The target is a DUF768 domain-containing protein from Bradyrhizobium.

Target sequence: MSTKVREFIDFWIENSIHAFDRIGAGGASQDVAELARRCIQMARDQGISERAINAEIGNLAEYIARELAAANKAETTRRQHEKGGRSEG

Starting antibody Fv, with heavy (HC) and light (LC) chains each numbered sequentially: VH: EVQLVQSGAEVKKPGASVKVSCKASGYNFKLKIMHWVRQAPGQGLEWIGGIIVKSGTAYYRRKFQGRVTMTADTSTSTVYMELSSLRSEDTAVYYCARNGDGKRGNPQAFAYWGQGTLVTVSS VL: DVQVTQSPSSLSASVGDRVTITCRSSQSLLDSTGYTYLSWYLHKPGKAPQLLIRDVLNRASGVPDRFSGSGSGTDFTLTISSLQPEDFATYYCLQSSFYTATFGQGTKVEIK

The two are predicted to dock like this:
Amino acid sequence: MSTKVREFIDFWIENSIHAFDRIGAGGASQDVAELARRCIQMARDQGISERAINAEIGNLAEYIARELAAANKAETTRRQHEKGGRSEG
Amino acid sequence: EVQLVQSGAEVKKPGASVKVSCKASGYNFKLKIMHWVRQAPGQGLEWIGGIIVKSGTAYYRRKFQGRVTMTADTSTSTVYMELSSLRSEDTAVYYCARNGDGKRGNPQAFAYWGQGTLVTVSS
Amino acid sequence: DVQVTQSPSSLSASVGDRVTITCRSSQSLLDSTGYTYLSWYLHKPGKAPQLLIRDVLNRASGVPDRFSGSGSGTDFTLTISSLQPEDFATYYCLQSSFYTATFGQGTKVEIK
């Protein structure tokens, strides 16, 4: 059961969380509450309860927020590399 | 490196079915969505549908509902699209396309494409 | 269903010209999560389509900076600032989600 729940969460995050559309655009970010609602709905359609999600990863909204922050950090780093042209990081 | 390698060209008669394969490598196959897109001669790109590989759940453009079936075989990292009751207007190049990486923005963009499979439907 | 319409359907241009292609959707593409899932593709006969722009603005890896995207809501633009010989192709916008995707009808950019 925890493996099925973890696999679902990994799939959801991989395909739903994404970086902001530009570096420094005021931190435009996905709506965490809406993302959590969509995650719970898709999980339910696959027979996975919100309770099972919370047991596996803790608070879903907090988990989503951390994943979003990681995606934004990775995109910021990538764009700084592109703006720097050939400069070595 | 992500690679999508499709099966070879097919020639079919009207009323038959065709099953096109798309073998994926270079990423975690179970974590992604595979889409199918076609282009008939003289026409634009047309989305047919997509499949959530892990669950096997597929979503089809309404136009194709009832004639198309998409499946995935995780043991071979291969997605299939089967189109039935073929007509001459189904003559097209068929592409598989994988969705994008969320860390690079729009995860729903079609970031990686197969080489295309020509399906010809003729008497 | 979301409808997506490109303009123009075709255009003729010379190397060095600035080209602008528009994409209009029948409803706002601003997702309730705050993002807009609009991407642009280049397609040449005999080749697979190539992703140029994701998220309205963001060039895909390896795409030259002469390609840029803009827009919001229902109206989106792809601009090629100075056409090169390899840019003569058909261009498509795509609205996409988990469950559906809709291509514009395409804009063919031809040599004048």

All structures and binding outcomes described here are computed predictions, with no experimental measurements behind them.

## Round 1

HC L31H is paired with LC D31W. HC Leu31 rests against target Asp10 and Phe11, and its backbone hydrogen-bonds to Asn15, while LC Asp31 forms a salt bridge with target Arg38. It would seem that the pair leaves predicted affinity far lower. No reliable pose emerges, and lost packing, lost charge pairing or both may be responsible. The starting sequence remains the working design.

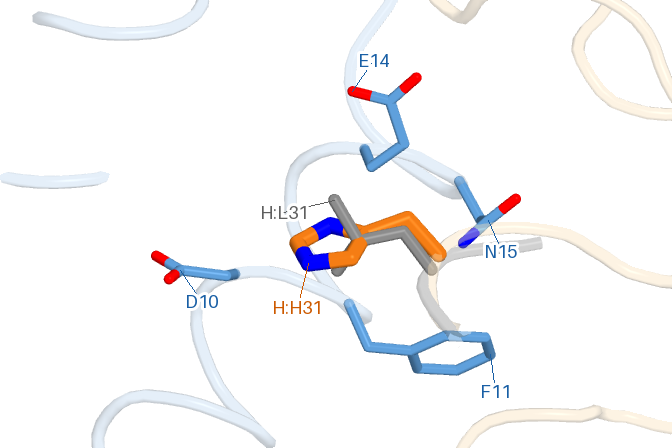
HC L31H overlaid on the earlier pose, with the old side chain gray, the new one orange, and target Asp10, Phe11, Glu14 and Asn15 blue. Each close-up shows one of several predicted models, with close polar atoms joined by dashes; some don't hold up in repeat predictions, and the text doesn't count them.

## Round 2

LC L57K replaces a leucine that grazes target Arg22. Following this substitution, the modelled complex is much less stable, and leucine stays. The variant cannot be placed with confidence, but repulsion between lysine and the arginine is a plausible cause.

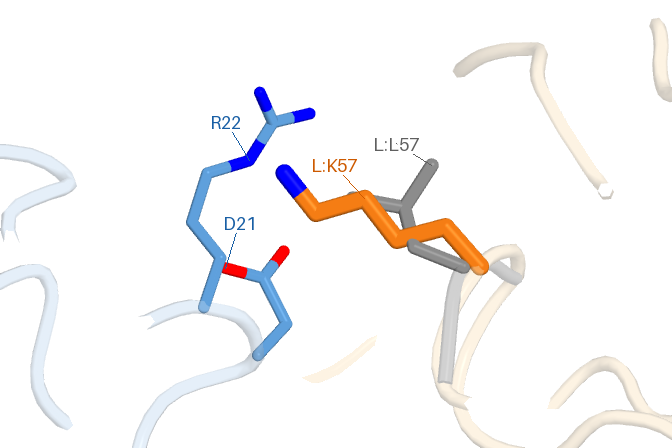
LC L57K overlaid on the earlier pose, beside target Asp21 and Arg22.

## Round 3

LC S32R accompanies LC A60E. LC Ser32 hydrogen-bonds to target Glu34 and Arg38, whereas LC Ala60 has no lasting contact. If both substitutions are made, the antibody is expected to bind better, and they enter the working design. The arginine forms salt bridges with target Asp31 and Glu34, although it approaches the like-charged Arg37; the glutamate finds no steady partner. Neither substitution can be credited separately.

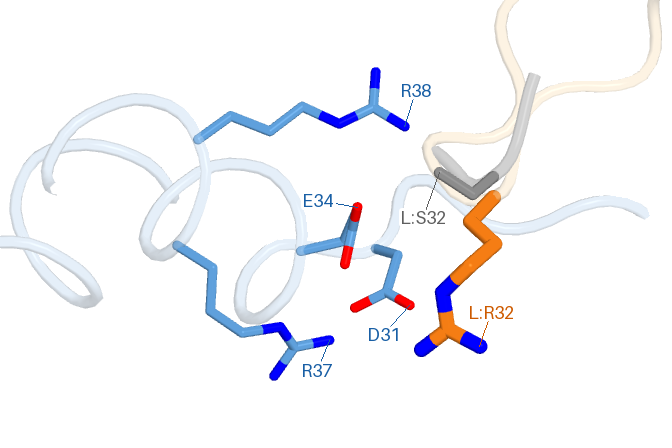
LC S32R with target Asp31, Glu34, Arg37 and Arg38.

## Round 4

HC K32Y replaces a lysine that lies against target Glu14, pairs with its charge and hydrogen-bonds to Asn15. The substitution appears to leave predicted affinity far lower and is set aside. No dependable pose results, probably in part because tyrosine cannot supply the salt bridge.

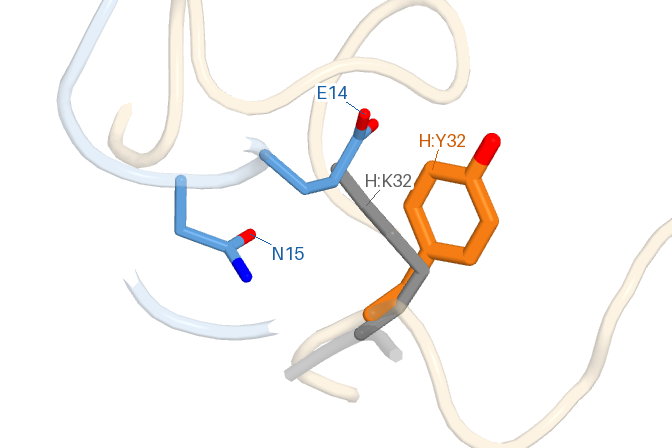
HC K32Y overlaid on the earlier pose, beside target Glu14 and Asn15.

## Round 5

LC F98V shrinks a side chain that contacts target Phe11, Asn15 and Met42. Following the change, the complex is predicted to be less stable, so phenylalanine is kept. Valine retains only the Met42 contact, suggesting that it is too short to span this largely hydrophobic patch.

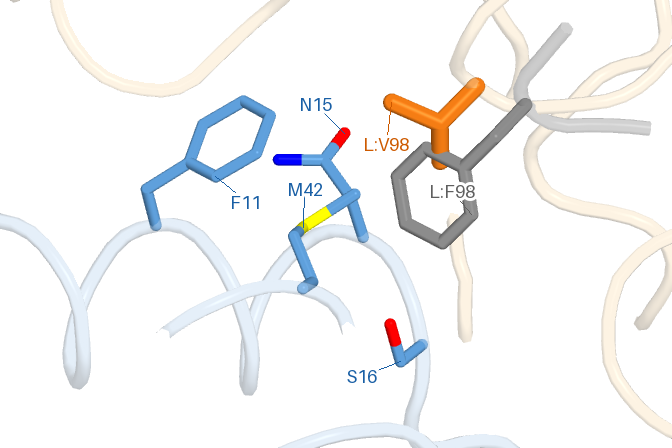
LC F98V with target Phe11, Asn15, Ser16 and Met42.

## Round 6

HC N99D alters a hydrogen-bond partner of target Asn15, and LC F98I removes the ring lying against target Phe11, Asn15 and Met42. If both are made, the antibody is expected to bind far worse, and neither is retained. With no trustworthy pose, the cause is uncertain, though disturbing two neighbours of Asn15 together may be especially costly.

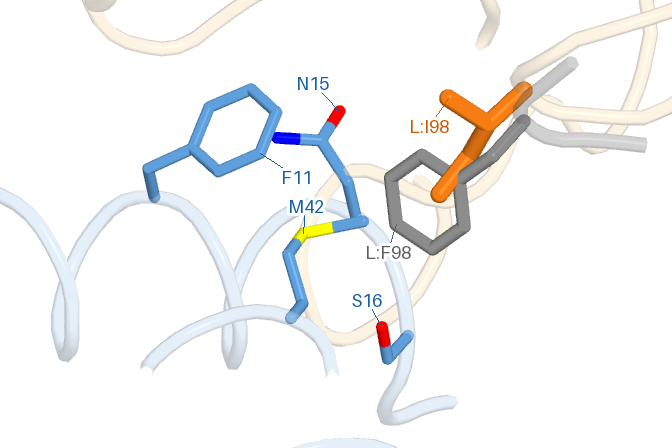
LC F98I overlaid on the earlier pose, beside target Phe11, Asn15, Ser16 and Met42.

## Round 7

HC P107G replaces a proline seated against target Asn15 and His18, while LC R32S removes the arginine paired with target Asp31 and Glu34. Together they would seem to leave computed affinity much lower, and the working design stands. No convincing pose is obtained, and this round alone cannot apportion the loss.

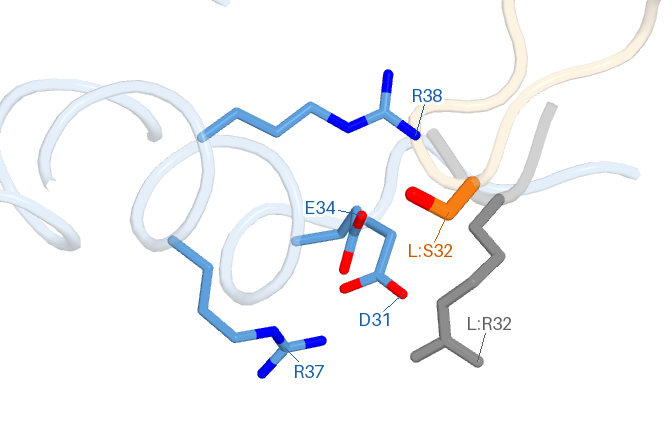
LC R32S overlaid on the earlier pose, beside target Asp31, Glu34, Arg37 and Arg38.

## Round 8

HC P107G is now made alone, removing the ring that meets target Asn15 and His18. Following this substitution, the modelled complex is far less stable, and proline stays. The pose is again unresolved, so glycine suffices for a large loss, probably by removing packing surface and loosening the third HC binding loop.

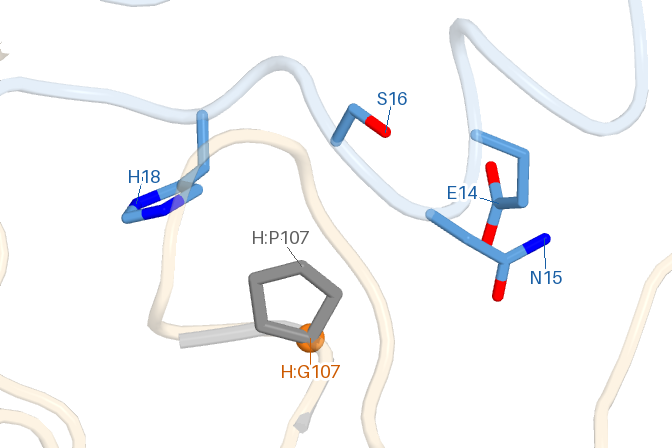
HC P107G overlaid on the earlier pose, beside target Glu14, Asn15, Ser16 and His18.

## Round 9

LC Y35H exchanges a tyrosine that leans on target His18 and hydrogen-bonds to its backbone and to Gln30. With this change, the antibody is predicted to bind worse, so tyrosine remains. Histidine touches target Ser16 instead, its smaller ring presumably lacking the reach to preserve those bonds.

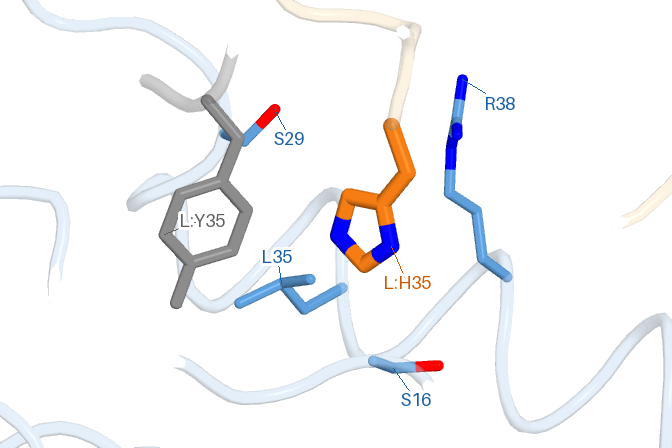
LC Y35H, with the earlier binder overlaid on the new pose, beside target Ser16, Ser29, Leu35 and Arg38.

## Round 10

HC G100H and HC D101Y change adjacent residues. The glycine has no persistent target contact, and the aspartate sits near the like-charged target Glu14. The pair appears to leave predicted affinity far lower and is dropped. No reliable pose is available to explain this, though two bulky rings may crowd or reshape the loop, outweighing any relief of repulsion.

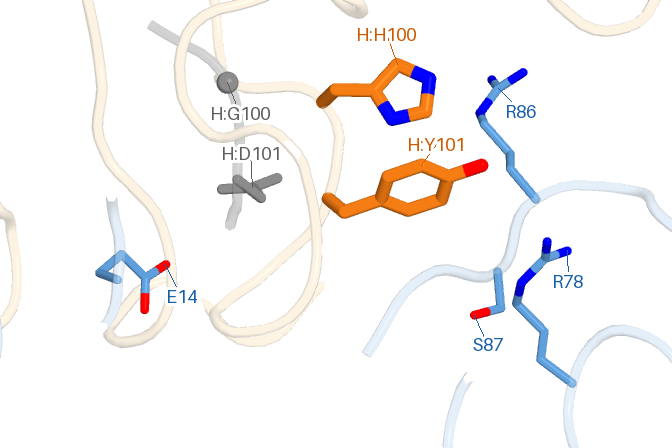
HC G100H and D101Y with target Glu14, Arg78, Arg86 and Ser87.

## Round 11

HC S55F replaces a serine in the second HC binding loop that makes no steady target contact. Following the substitution, the modelled complex is more stable, and this variant becomes the working design. Phenylalanine settles against target Phe8 and Gln46, and LC Tyr35 gains contact with target Phe20. The ring probably helps by burying surface that serine cannot reach.

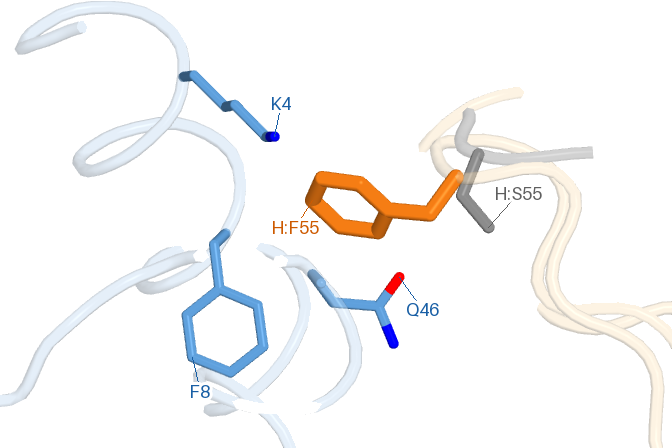
HC S55F with target Lys4, Phe8 and Gln46.

## Round 12

HC P107G is applied to the updated working design, where proline still contacts target Asn15 and His18. If it is made here, the antibody is expected to bind worse, and proline is retained. The backbones of HC Gly107 and Gly102 now hydrogen-bond to target His18, but HC Gly102 loses its bond to target Glu14, and HC Lys32 its packing there. The Phe20 contact also disappears. A more flexible loop seems to rearrange without recovering what proline provides.

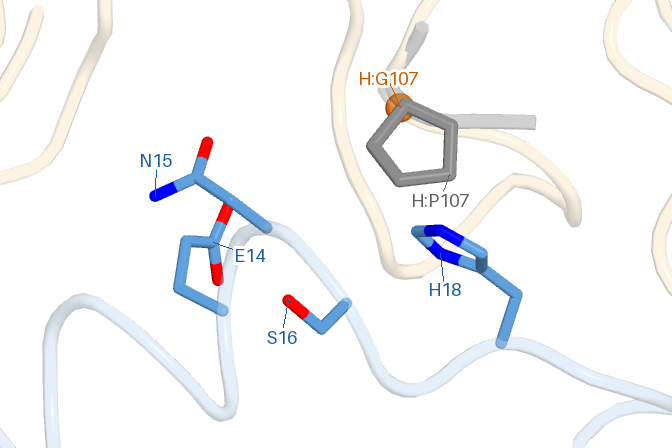
HC P107G with target Glu14, Asn15, Ser16 and His18.

## Round 13

HC K54L replaces a lysine that lies along target Glu7 and forms a salt bridge with it. It would seem that this leaves predicted affinity higher, and it is carried forward. Leucine contacts both Glu7 and Phe11 of the target, and HC Lys30 takes over the salt bridge, although LC Tyr35 loses target Phe20. The likely benefit is added hydrophobic packing with charge pairing preserved.

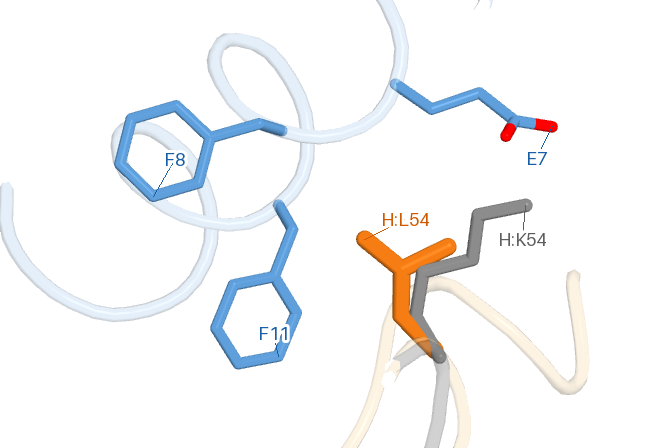
HC K54L with target Glu7, Phe8 and Phe11.

## Round 14

LC L57F enlarges a leucine that now rests on target Arg22. Following the change, the modelled complex is about equally stable, so leucine stays. Phenylalanine touches target Asp21 as well as Arg22, but LC Tyr35 loses target Leu35, and LC Gly71 loses its backbone hydrogen bond to Arg22. These gains and losses may cancel.

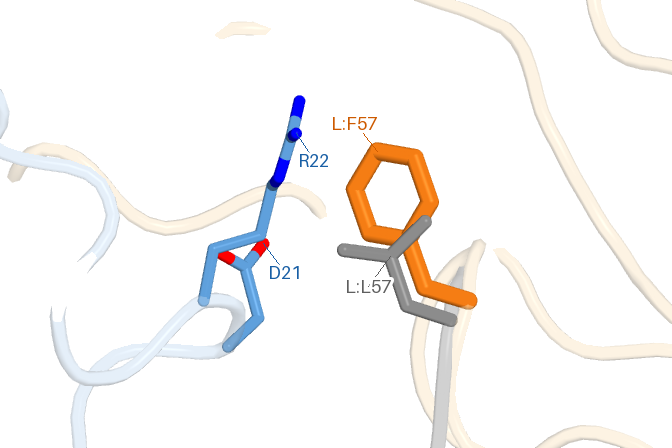
LC L57F with target Asp21 and Arg22.

## Round 15

LC R32P replaces an arginine that packs and pairs with target Glu34, close to Arg37. If it is made, the antibody is predicted to bind about equally well, and the working design is unchanged. Proline keeps the Glu34 packing without either charge interaction, suggesting that the salt bridge adds little once the nearby repulsion is counted.

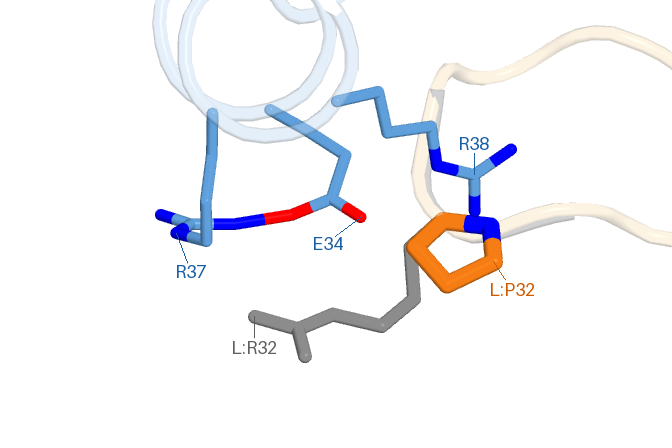
LC R32P with target Glu34, Arg37 and Arg38.

## Round 16

HC P107D puts an acid in place of the proline against target Asn15 and His18. This appears to leave computed affinity lower and is not adopted. Aspartate only brushes His18, and the pose shifts: HC Arg104 gains a salt bridge with target Glu75, while HC Lys32 loses its bond to target Asn15 and HC Phe55 its contact with target Phe11. As with glycine, losing proline's packing and rigidity is the likely cause.

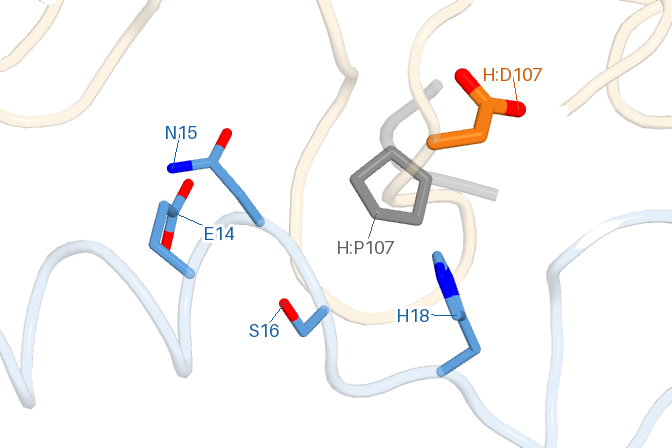
HC P107D with target Glu14, Asn15, Ser16 and His18.

## What the predictions favor

The best design of the series carries HC K54L, HC S55F, LC S32R and LC A60E. Its interface is confidently modelled, and it is predicted to bind far better than the starting design.

Final sequence: VH: EVQLVQSGAEVKKPGASVKVSCKASGYNFKLKIMHWVRQAPGQGLEWIGGIIVLFGTAYYRRKFQGRVTMTADTSTSTVYMELSSLRSEDTAVYYCARNGDGKRGNPQAFAYWGQGTLVTVSS VL: DVQVTQSPSSLSASVGDRVTITCRSSQSLLDRTGYTYLSWYLHKPGKAPQLLIRDVLNRESGVPDRFSGSGSGTDFTLTISSLQPEDFATYYCLQSSFYTATFGQGTKVEIK

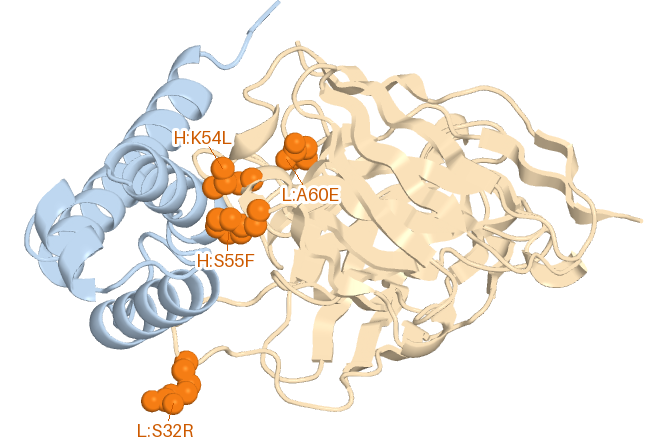
The final complex, with the target pale blue, the binder pale orange and side chains that differ from the start as orange spheres.

The predictions favor broad hydrophobic cover around target Phe8, Phe11 and Met42. Leucine at HC 54 and phenylalanines at HC 55 and LC 98 each have support from single substitutions, and HC Leu31, Ile33 and Ile52 complete the modelled cover of Phe11. Around target Glu14, Asn15 and His18, the preference is for a positive lysine at HC 32, a rigid proline at HC 107 and a hydrogen-bonding tyrosine at LC 35. HC Asn99 and LC Asp31 supply polar partners for target Asn15 and Arg38, although neither is varied alone.

LC 32 accepts arginine or proline, and LC 57 leucine or phenylalanine. The predictions argue against placing lysine beside target Arg22, shrinking the aromatic side chains at LC 35 or LC 98, putting bulky rings at both HC 100 and 101, or giving up HC Lys32 or HC Pro107.